The target is a bacterial DUF4031 domain-containing protein.

Target sequence: MAVYVDPIREHPPFHDGNTLWCHMIADTEEELHAMAERIGMRREWYQGDHYDLRPAGRELALAYGAQEMSMRAMARPIG

Starting nanobody, numbered sequentially along the chain: DVQLVESGGGLVQPGGSLRLSCAASESIVSTNSMAWYRQGPGEQRELVAVIFTDGRLFYADSVKGRFTISRDNAKNMVYLLMSNLRPEDTAVYYCNRLDEGPWGQGTQVTVSS

All structures and binding effects described here are computed predictions, not measurements.

How does the nanobody double swap Ser33Asn and Glu100Tyr look for binding?

Prediction: Promising; modelled binding improves, and both swaps carry forward. In the binder's CDR1 loop, Ser33 has no steady contact, whereas the longer Asn33 hydrogen-bonds to the backbone of target Gly40. In CDR3, Tyr100 gives up the glutamate's packing against target Arg54 and its hydrogen bond to the Ala56 backbone, but binder Asp99 now makes both. Neither swap can be credited alone.

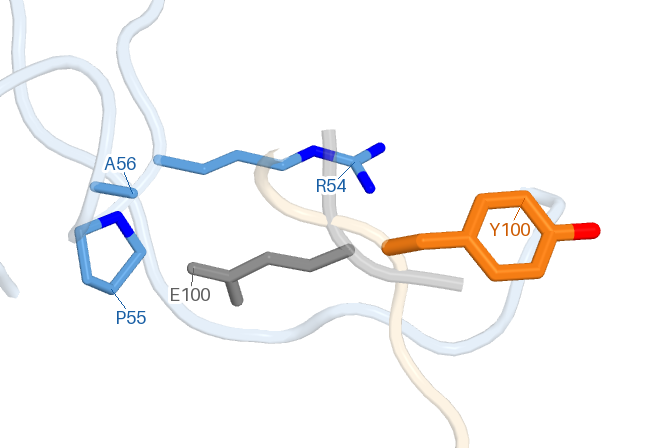
Glu100Tyr near target Arg54, Pro55 and Ala56, with the old side chain gray, the new one orange and target residues blue. The close-ups each come from a single predicted structure, whose polar contacts are dashed; the text counts only contacts that most of the models share.

Is Phe52Ser with Asp99Arg expected to enhance or reduce affinity?

Prediction: Expected to reduce it greatly relative to the best design so far. Binder Phe52, in CDR2, lies against target Ile39, Gly40 and Leu60. Serine may be too small to cover that patch, and Arg99 may repel target Arg54, but the variant cannot be placed reliably.

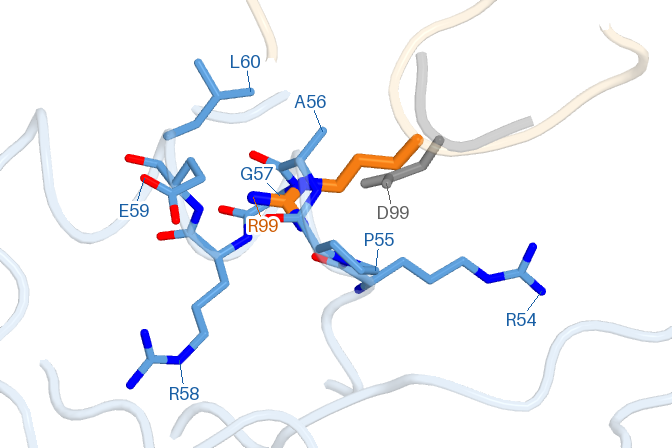
Asp99Arg overlaid on the earlier design's pose, beside target Arg54 through Leu60.

How does Phe58Val with Asp99Glu change affinity for the target?

Prediction: Probably lowers it sharply. The new contacts are uncertain. In CDR2, valine may fall short of target Leu60 and Ala63, which binder Phe58 covers, while the longer Glu99 may misplace the hydrogen bond to target Ala56.

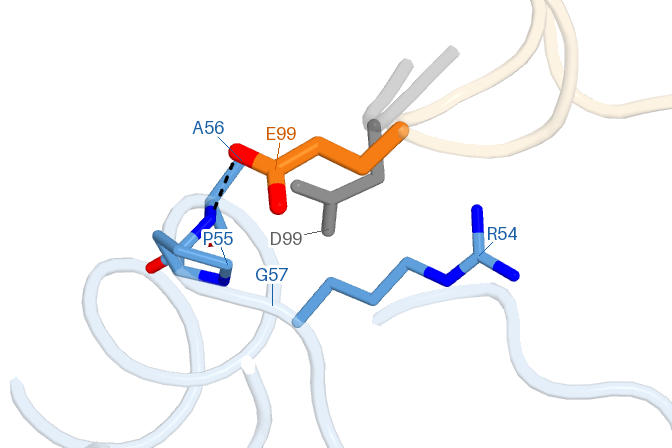
Asp99Glu beside target Arg54, Pro55, Ala56 and Gly57.

Should I expect Arg56Leu with Phe58Trp to leave binding intact, or change it?

Prediction: Expect a change, much for the worse. No dependable complex emerges. Binder Arg56, in CDR2, rests against target Arg38 and hydrogen-bonds to its backbone, a bond leucine's side chain cannot make. Tryptophan may also be too bulky beside target Leu60 and Ala63.

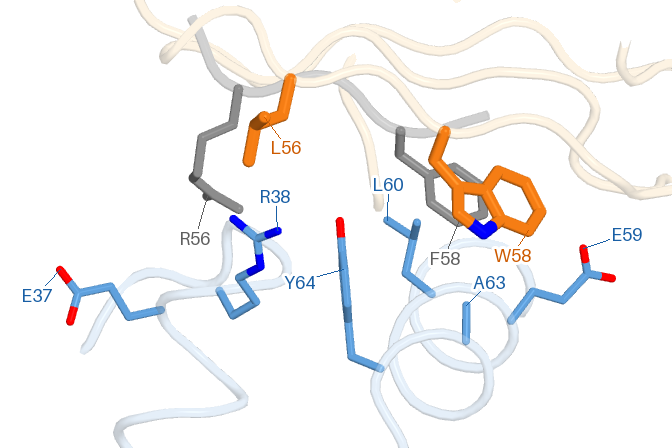
Arg56Leu and Phe58Trp near target Arg38, Leu60 and Ala63.

Is the variant with Val50Leu and Leu57Tyr expected to keep, gain or lose binding?

Prediction: Likely to lose a great deal. In CDR2, Leu50 presses on target Leu60, which valine only grazes, and Tyr57 loses a faint contact with target Tyr64. Binder Phe52 leaves Leu60, and binder Asn33 loses its bond to target Gly40, suggesting that the added bulk disturbs the wider fit.

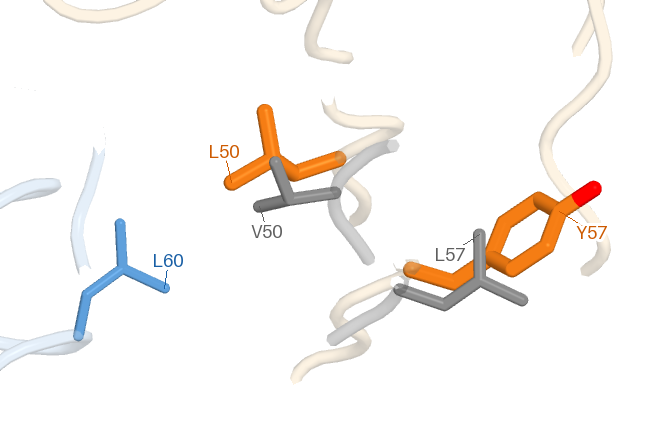
Val50Leu and Leu57Tyr with target Leu60.

In the computational model, does Phe52Met with Asp99Tyr tighten or loosen the complex?

Prediction: Neither; modelled binding is about the same, and the swaps are not kept. Met52 holds target Ile39 and Gly40 but leaves Leu60, as does binder Leu98. Tyr99 trades the aspartate's interactions for a hydrogen bond to the target's Ile39 backbone and packing against Ile39, Gly40, Met41, Trp45, Ala56 and Gly57. Binder Phe58 also reaches target Glu59. Gains and losses may cancel.

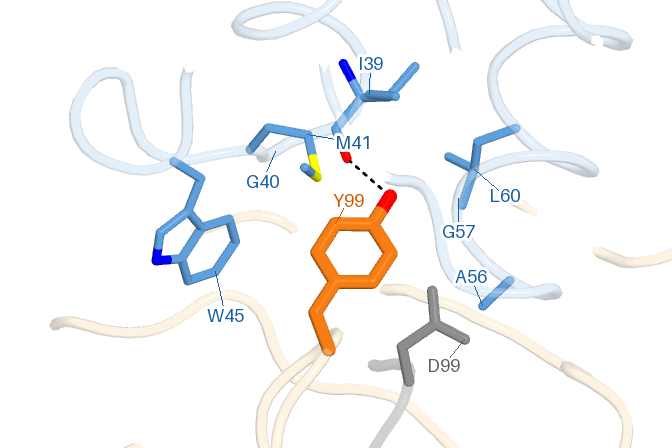
Asp99Tyr among target Ile39, Met41, Trp45 and Ala56.

How does Arg56Ile with Asp99Trp look for binding?

Prediction: Poor; computed binding deteriorates badly. The swaps remove the side chains that hydrogen-bond to the backbones of target Arg38 and Ala56. That may explain the loss, though the new arrangement is too uncertain to read.

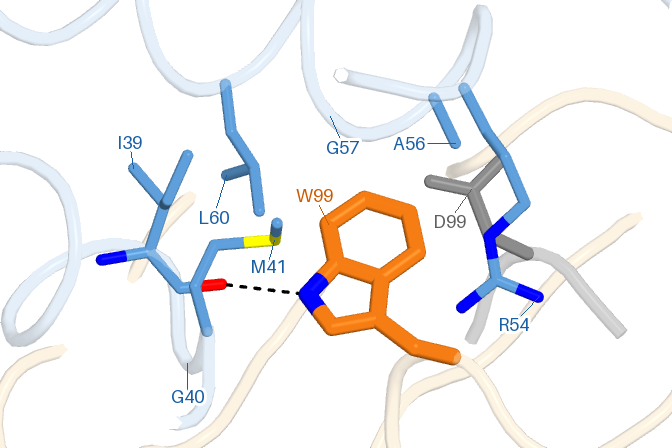
Asp99Trp near target Ile39, Met41, Arg54 and Ala56.

Is Phe52Val with Asp99Pro expected to be affinity-enhancing or affinity-reducing?

Prediction: Expected to be strongly reducing. The binder finds no convincing position. Valine offers less surface to target Ile39 and Leu60, while proline cannot reproduce the aspartate's bond to target Ala56 and may bend CDR3.

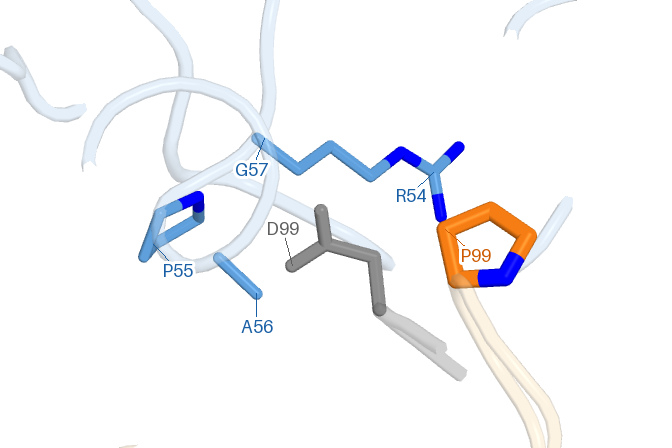
Asp99Pro overlaid on the earlier design's pose, beside target Arg54 through Gly57.

How does Phe58Gln with Asp99Leu change affinity?

Prediction: Probably lowers it steeply. A polar amide replaces the ring on target Leu60 and Ala63, and a hydrocarbon replaces the acid beside target Arg54. Both seem chemically mismatched, although no trustworthy structure confirms this.

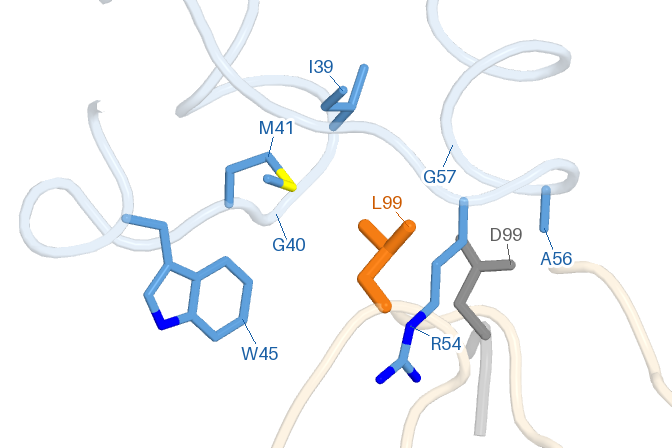
Asp99Leu near target Ile39, Trp45, Arg54 and Ala56.

Should I expect Phe58Val with Asp99Asn to preserve binding, or change it?

Prediction: Expect a large change for the worse. Asparagine keeps the aspartate's size but drops its charge beside target Arg54, and valine again removes the ring from target Leu60 and Ala63. Either could be responsible, and the bound geometry is unresolved.

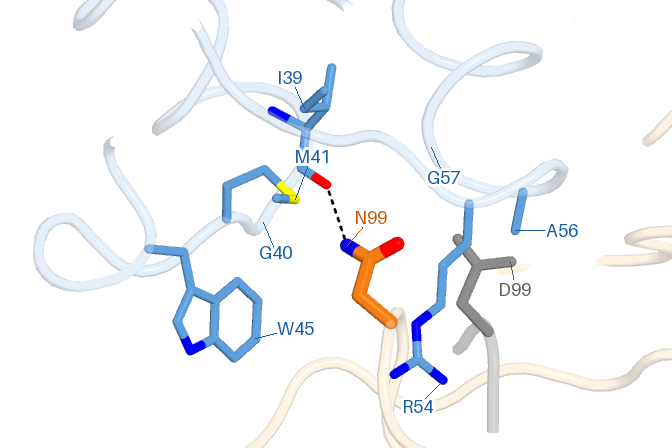
Asp99Asn near target Met41, Trp45, Arg54 and Ala56.

Would a variant carrying Leu57Tyr and Leu98Phe keep, gain or lose binding?

Prediction: Likely to lose it heavily. Binder Leu98, in CDR3, sits against target Leu60, while binder Leu57 only brushes target Tyr64. Larger rings may not fit, but their placement is unreliable.

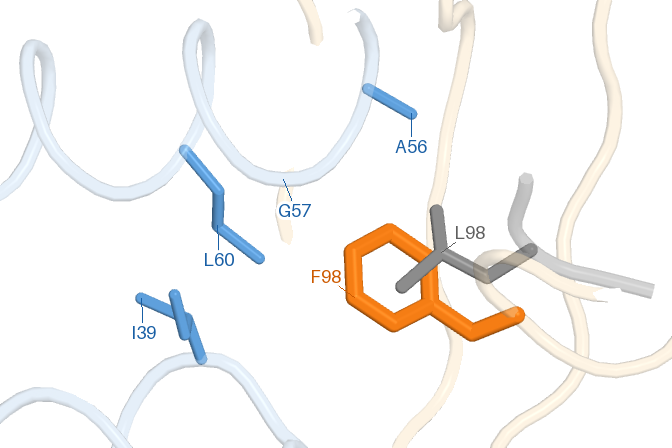
Leu98Phe near target Ile39, Ala56, Gly57 and Leu60.

Does Phe52Trp with Leu98Lys tighten or loosen the modelled complex?

Prediction: It loosens the modelled complex greatly. Both original side chains meet target Leu60. Tryptophan could crowd this nonpolar patch and lysine could bury a charge there, though no clear binding arrangement is found.

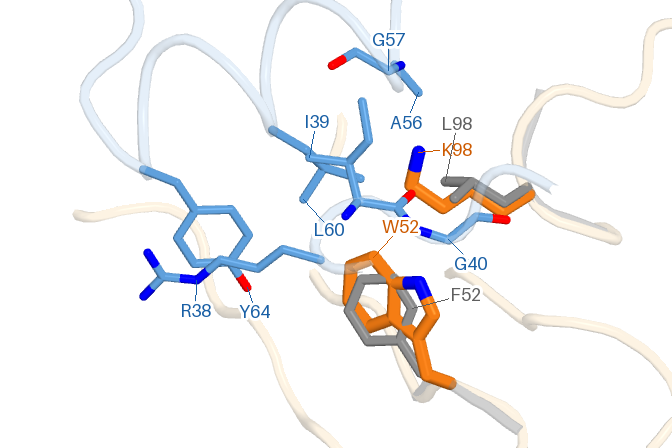
Phe52Trp and Leu98Lys overlaid on the earlier design's pose, near target Ile39, Gly40 and Leu60.

How does Asn33Leu with Leu57Ile look for binding?

Prediction: Poor; predicted binding falls a long way. Leu33 lacks the amide that bonds to target Gly40 and only skims it and Ile39, while Ile57 loses the light touch on target Tyr64. Binder Asp99 gains contact with target Pro55, but binder Leu47, Phe52 and Leu98 all leave target Leu60, suggesting a shifted interface.

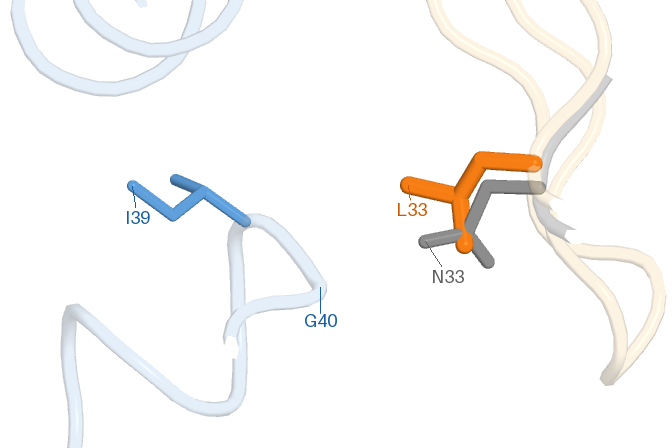
Asn33Leu beside target Ile39 and Gly40.

Is Asn33Leu with Arg56Lys expected to enhance or reduce affinity?

Prediction: Expected to reduce it severely. Leucine again cannot bond to target Gly40, and lysine, though still positive, may not match arginine's reach to the target's Arg38 backbone. The variant's own contacts remain uncertain.

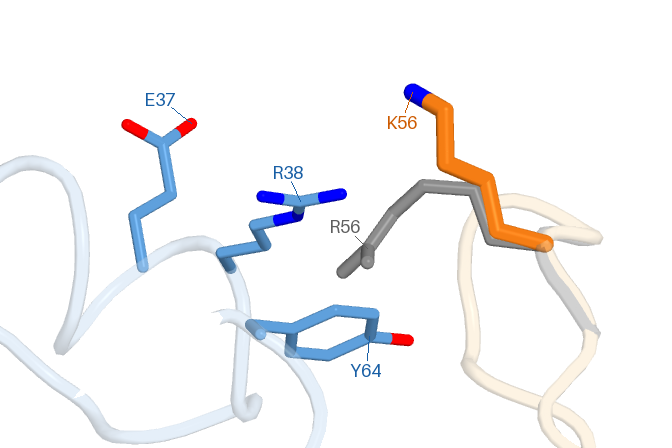
Arg56Lys overlaid on the earlier design's pose, near target Glu37, Arg38 and Tyr64.

How does Phe58Tyr with Tyr100Phe change affinity for the target?

Prediction: Probably lowers it. Tyr58 covers target Leu60 and Ala63 as phenylalanine does, and Phe100 grazes target Arg54 where tyrosine has no steady contact. These contacts do not explain the decline.

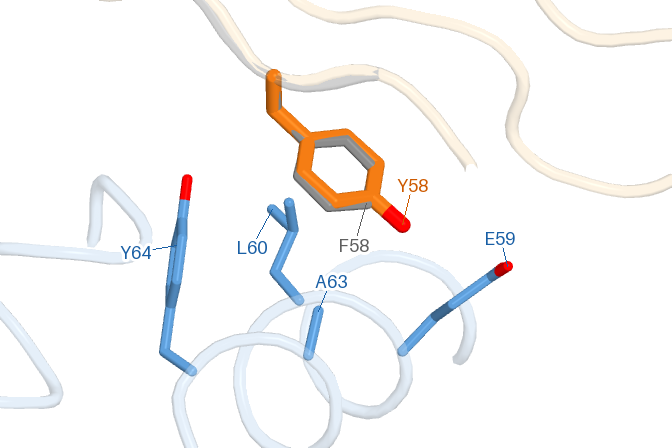
Phe58Tyr beside target Glu59, Leu60, Ala63 and Tyr64.

Should I expect Val50Ala with Phe52His to leave binding intact, or change it?

Prediction: Expect it to become far worse. Alanine shortens a side chain that scarcely reaches target Leu60, and histidine brings a smaller, more polar ring to the target's Ile39, Gly40 and Leu60. Lost nonpolar cover is a plausible cause, but the model settles on no firm placement.

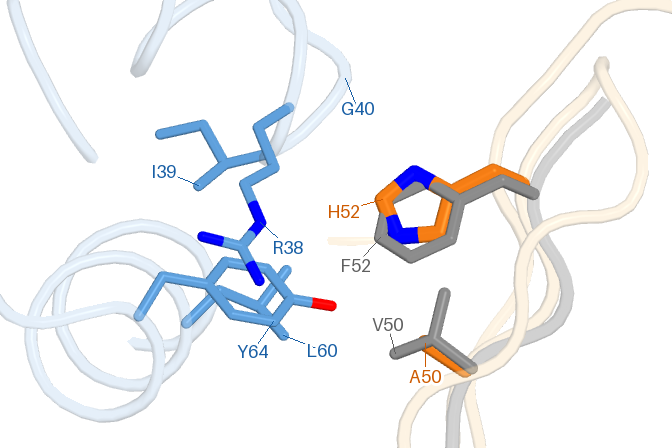
Val50Ala and Phe52His near target Ile39, Gly40 and Leu60.

Is the variant with Leu98Asp and Asp99Glu expected to keep, gain or lose binding?

Prediction: Likely to suffer a large loss. An acid replaces the leucine against target Leu60, and Glu99 may again be too long for the bond to target Ala56. Without a credible complex, the cause stays tentative.

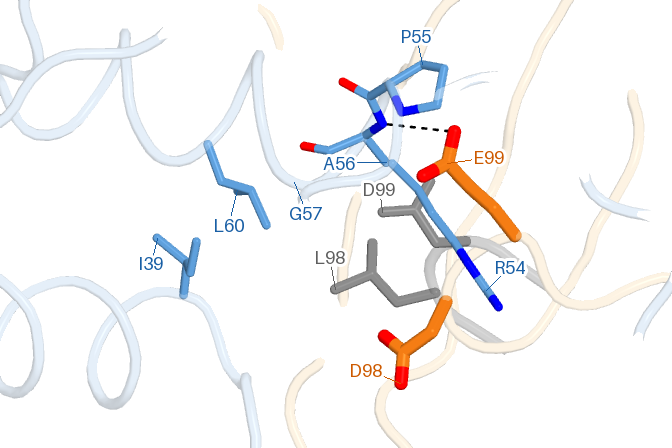
Leu98Asp and Asp99Glu near target Arg54, Ala56 and Leu60.

In the model, does Val50Phe with Arg56Lys tighten or loosen the complex?

Prediction: It loosens the computed complex drastically. The binder's position is in doubt. Phenylalanine may crowd target Leu60 where valine fits, and lysine may lose arginine's hold on target Arg38.

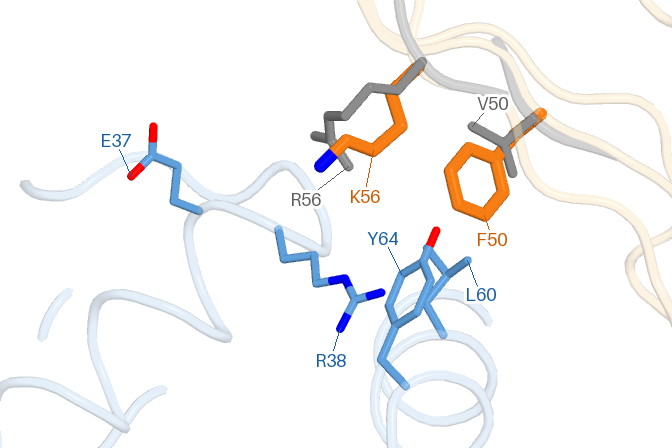
Val50Phe and Arg56Lys overlaid on the earlier design's pose, near target Arg38, Leu60 and Tyr64.

How does Thr31Asn with Phe58Tyr look for binding?

Prediction: Promising; predicted binding improves, and both swaps are kept. In CDR1, Thr31 has no steady contact, whereas Asn31 hydrogen-bonds through its own backbone to target Arg42. Tyr58 retains the packing on target Leu60 and Ala63. Phe58Tyr also appears in a losing trial, so its partner swap seems to matter, but neither change is tested alone.

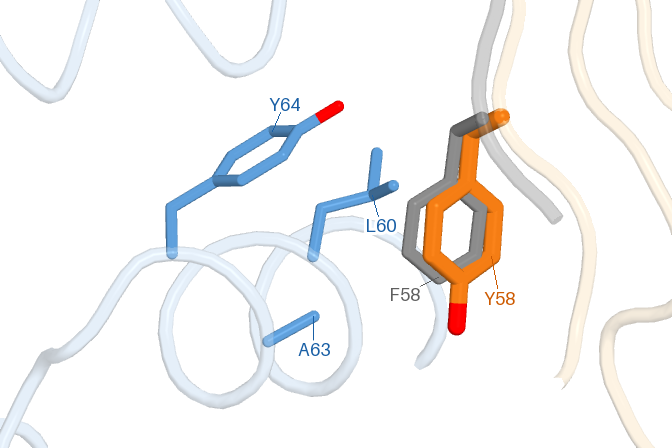
Phe58Tyr beside target Leu60, Ala63 and Tyr64.

The best design overall carries Thr31Asn, Ser33Asn, Phe58Tyr and Glu100Tyr. It is predicted to bind far better than the starting nanobody, with a confidently modelled interface.

Final sequence: DVQLVESGGGLVQPGGSLRLSCAASESIVSNNNMAWYRQGPGEQRELVAVIFTDGRLYYADSVKGRFTISRDNAKNMVYLLMSNLRPEDTAVYYCNRLDYGPWGQGTQVTVSS

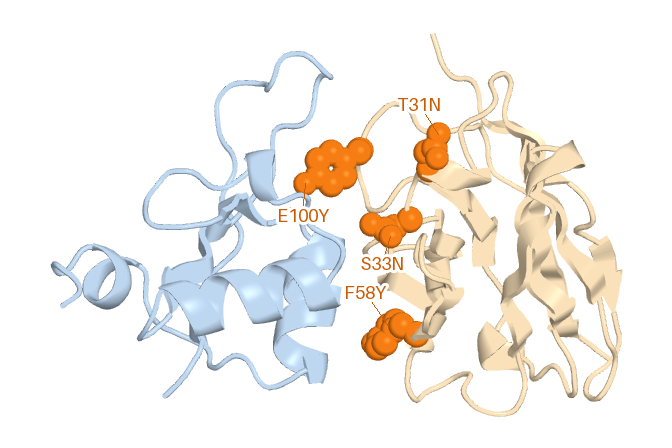
The whole final complex, with the target pale blue, the binder pale orange and the side chains that differ from the start as orange spheres.

The predictions favor closely fitted nonpolar cover around target Leu60, supplied by binder Leu47, Phe52, Leu98 and a phenylalanine or tyrosine at 58, with a modest valine at 50. Binder Tyr37 and Leu47 also cover target Ala56.

Around that core, they favor hydrogen bonds to the target's backbone: binder Asn33 to Gly40, binder Arg56 to Arg38, and binder Asp99 to Ala56. In the final model, the backbones of binder Asn31, Asp99 and Gly101 also bond to target Arg42, Arg54 and Asp16 respectively, and binder Tyr100 rests against target Trp45 and Arg54.

They disfavor shrinking, greatly enlarging or charging the core side chains, and removing the surrounding hydrogen bonds. Among replacements for binder Asp99, only tyrosine, paired with Met52, holds level. Because every trial pairs two swaps, these preferences for single positions remain inferences.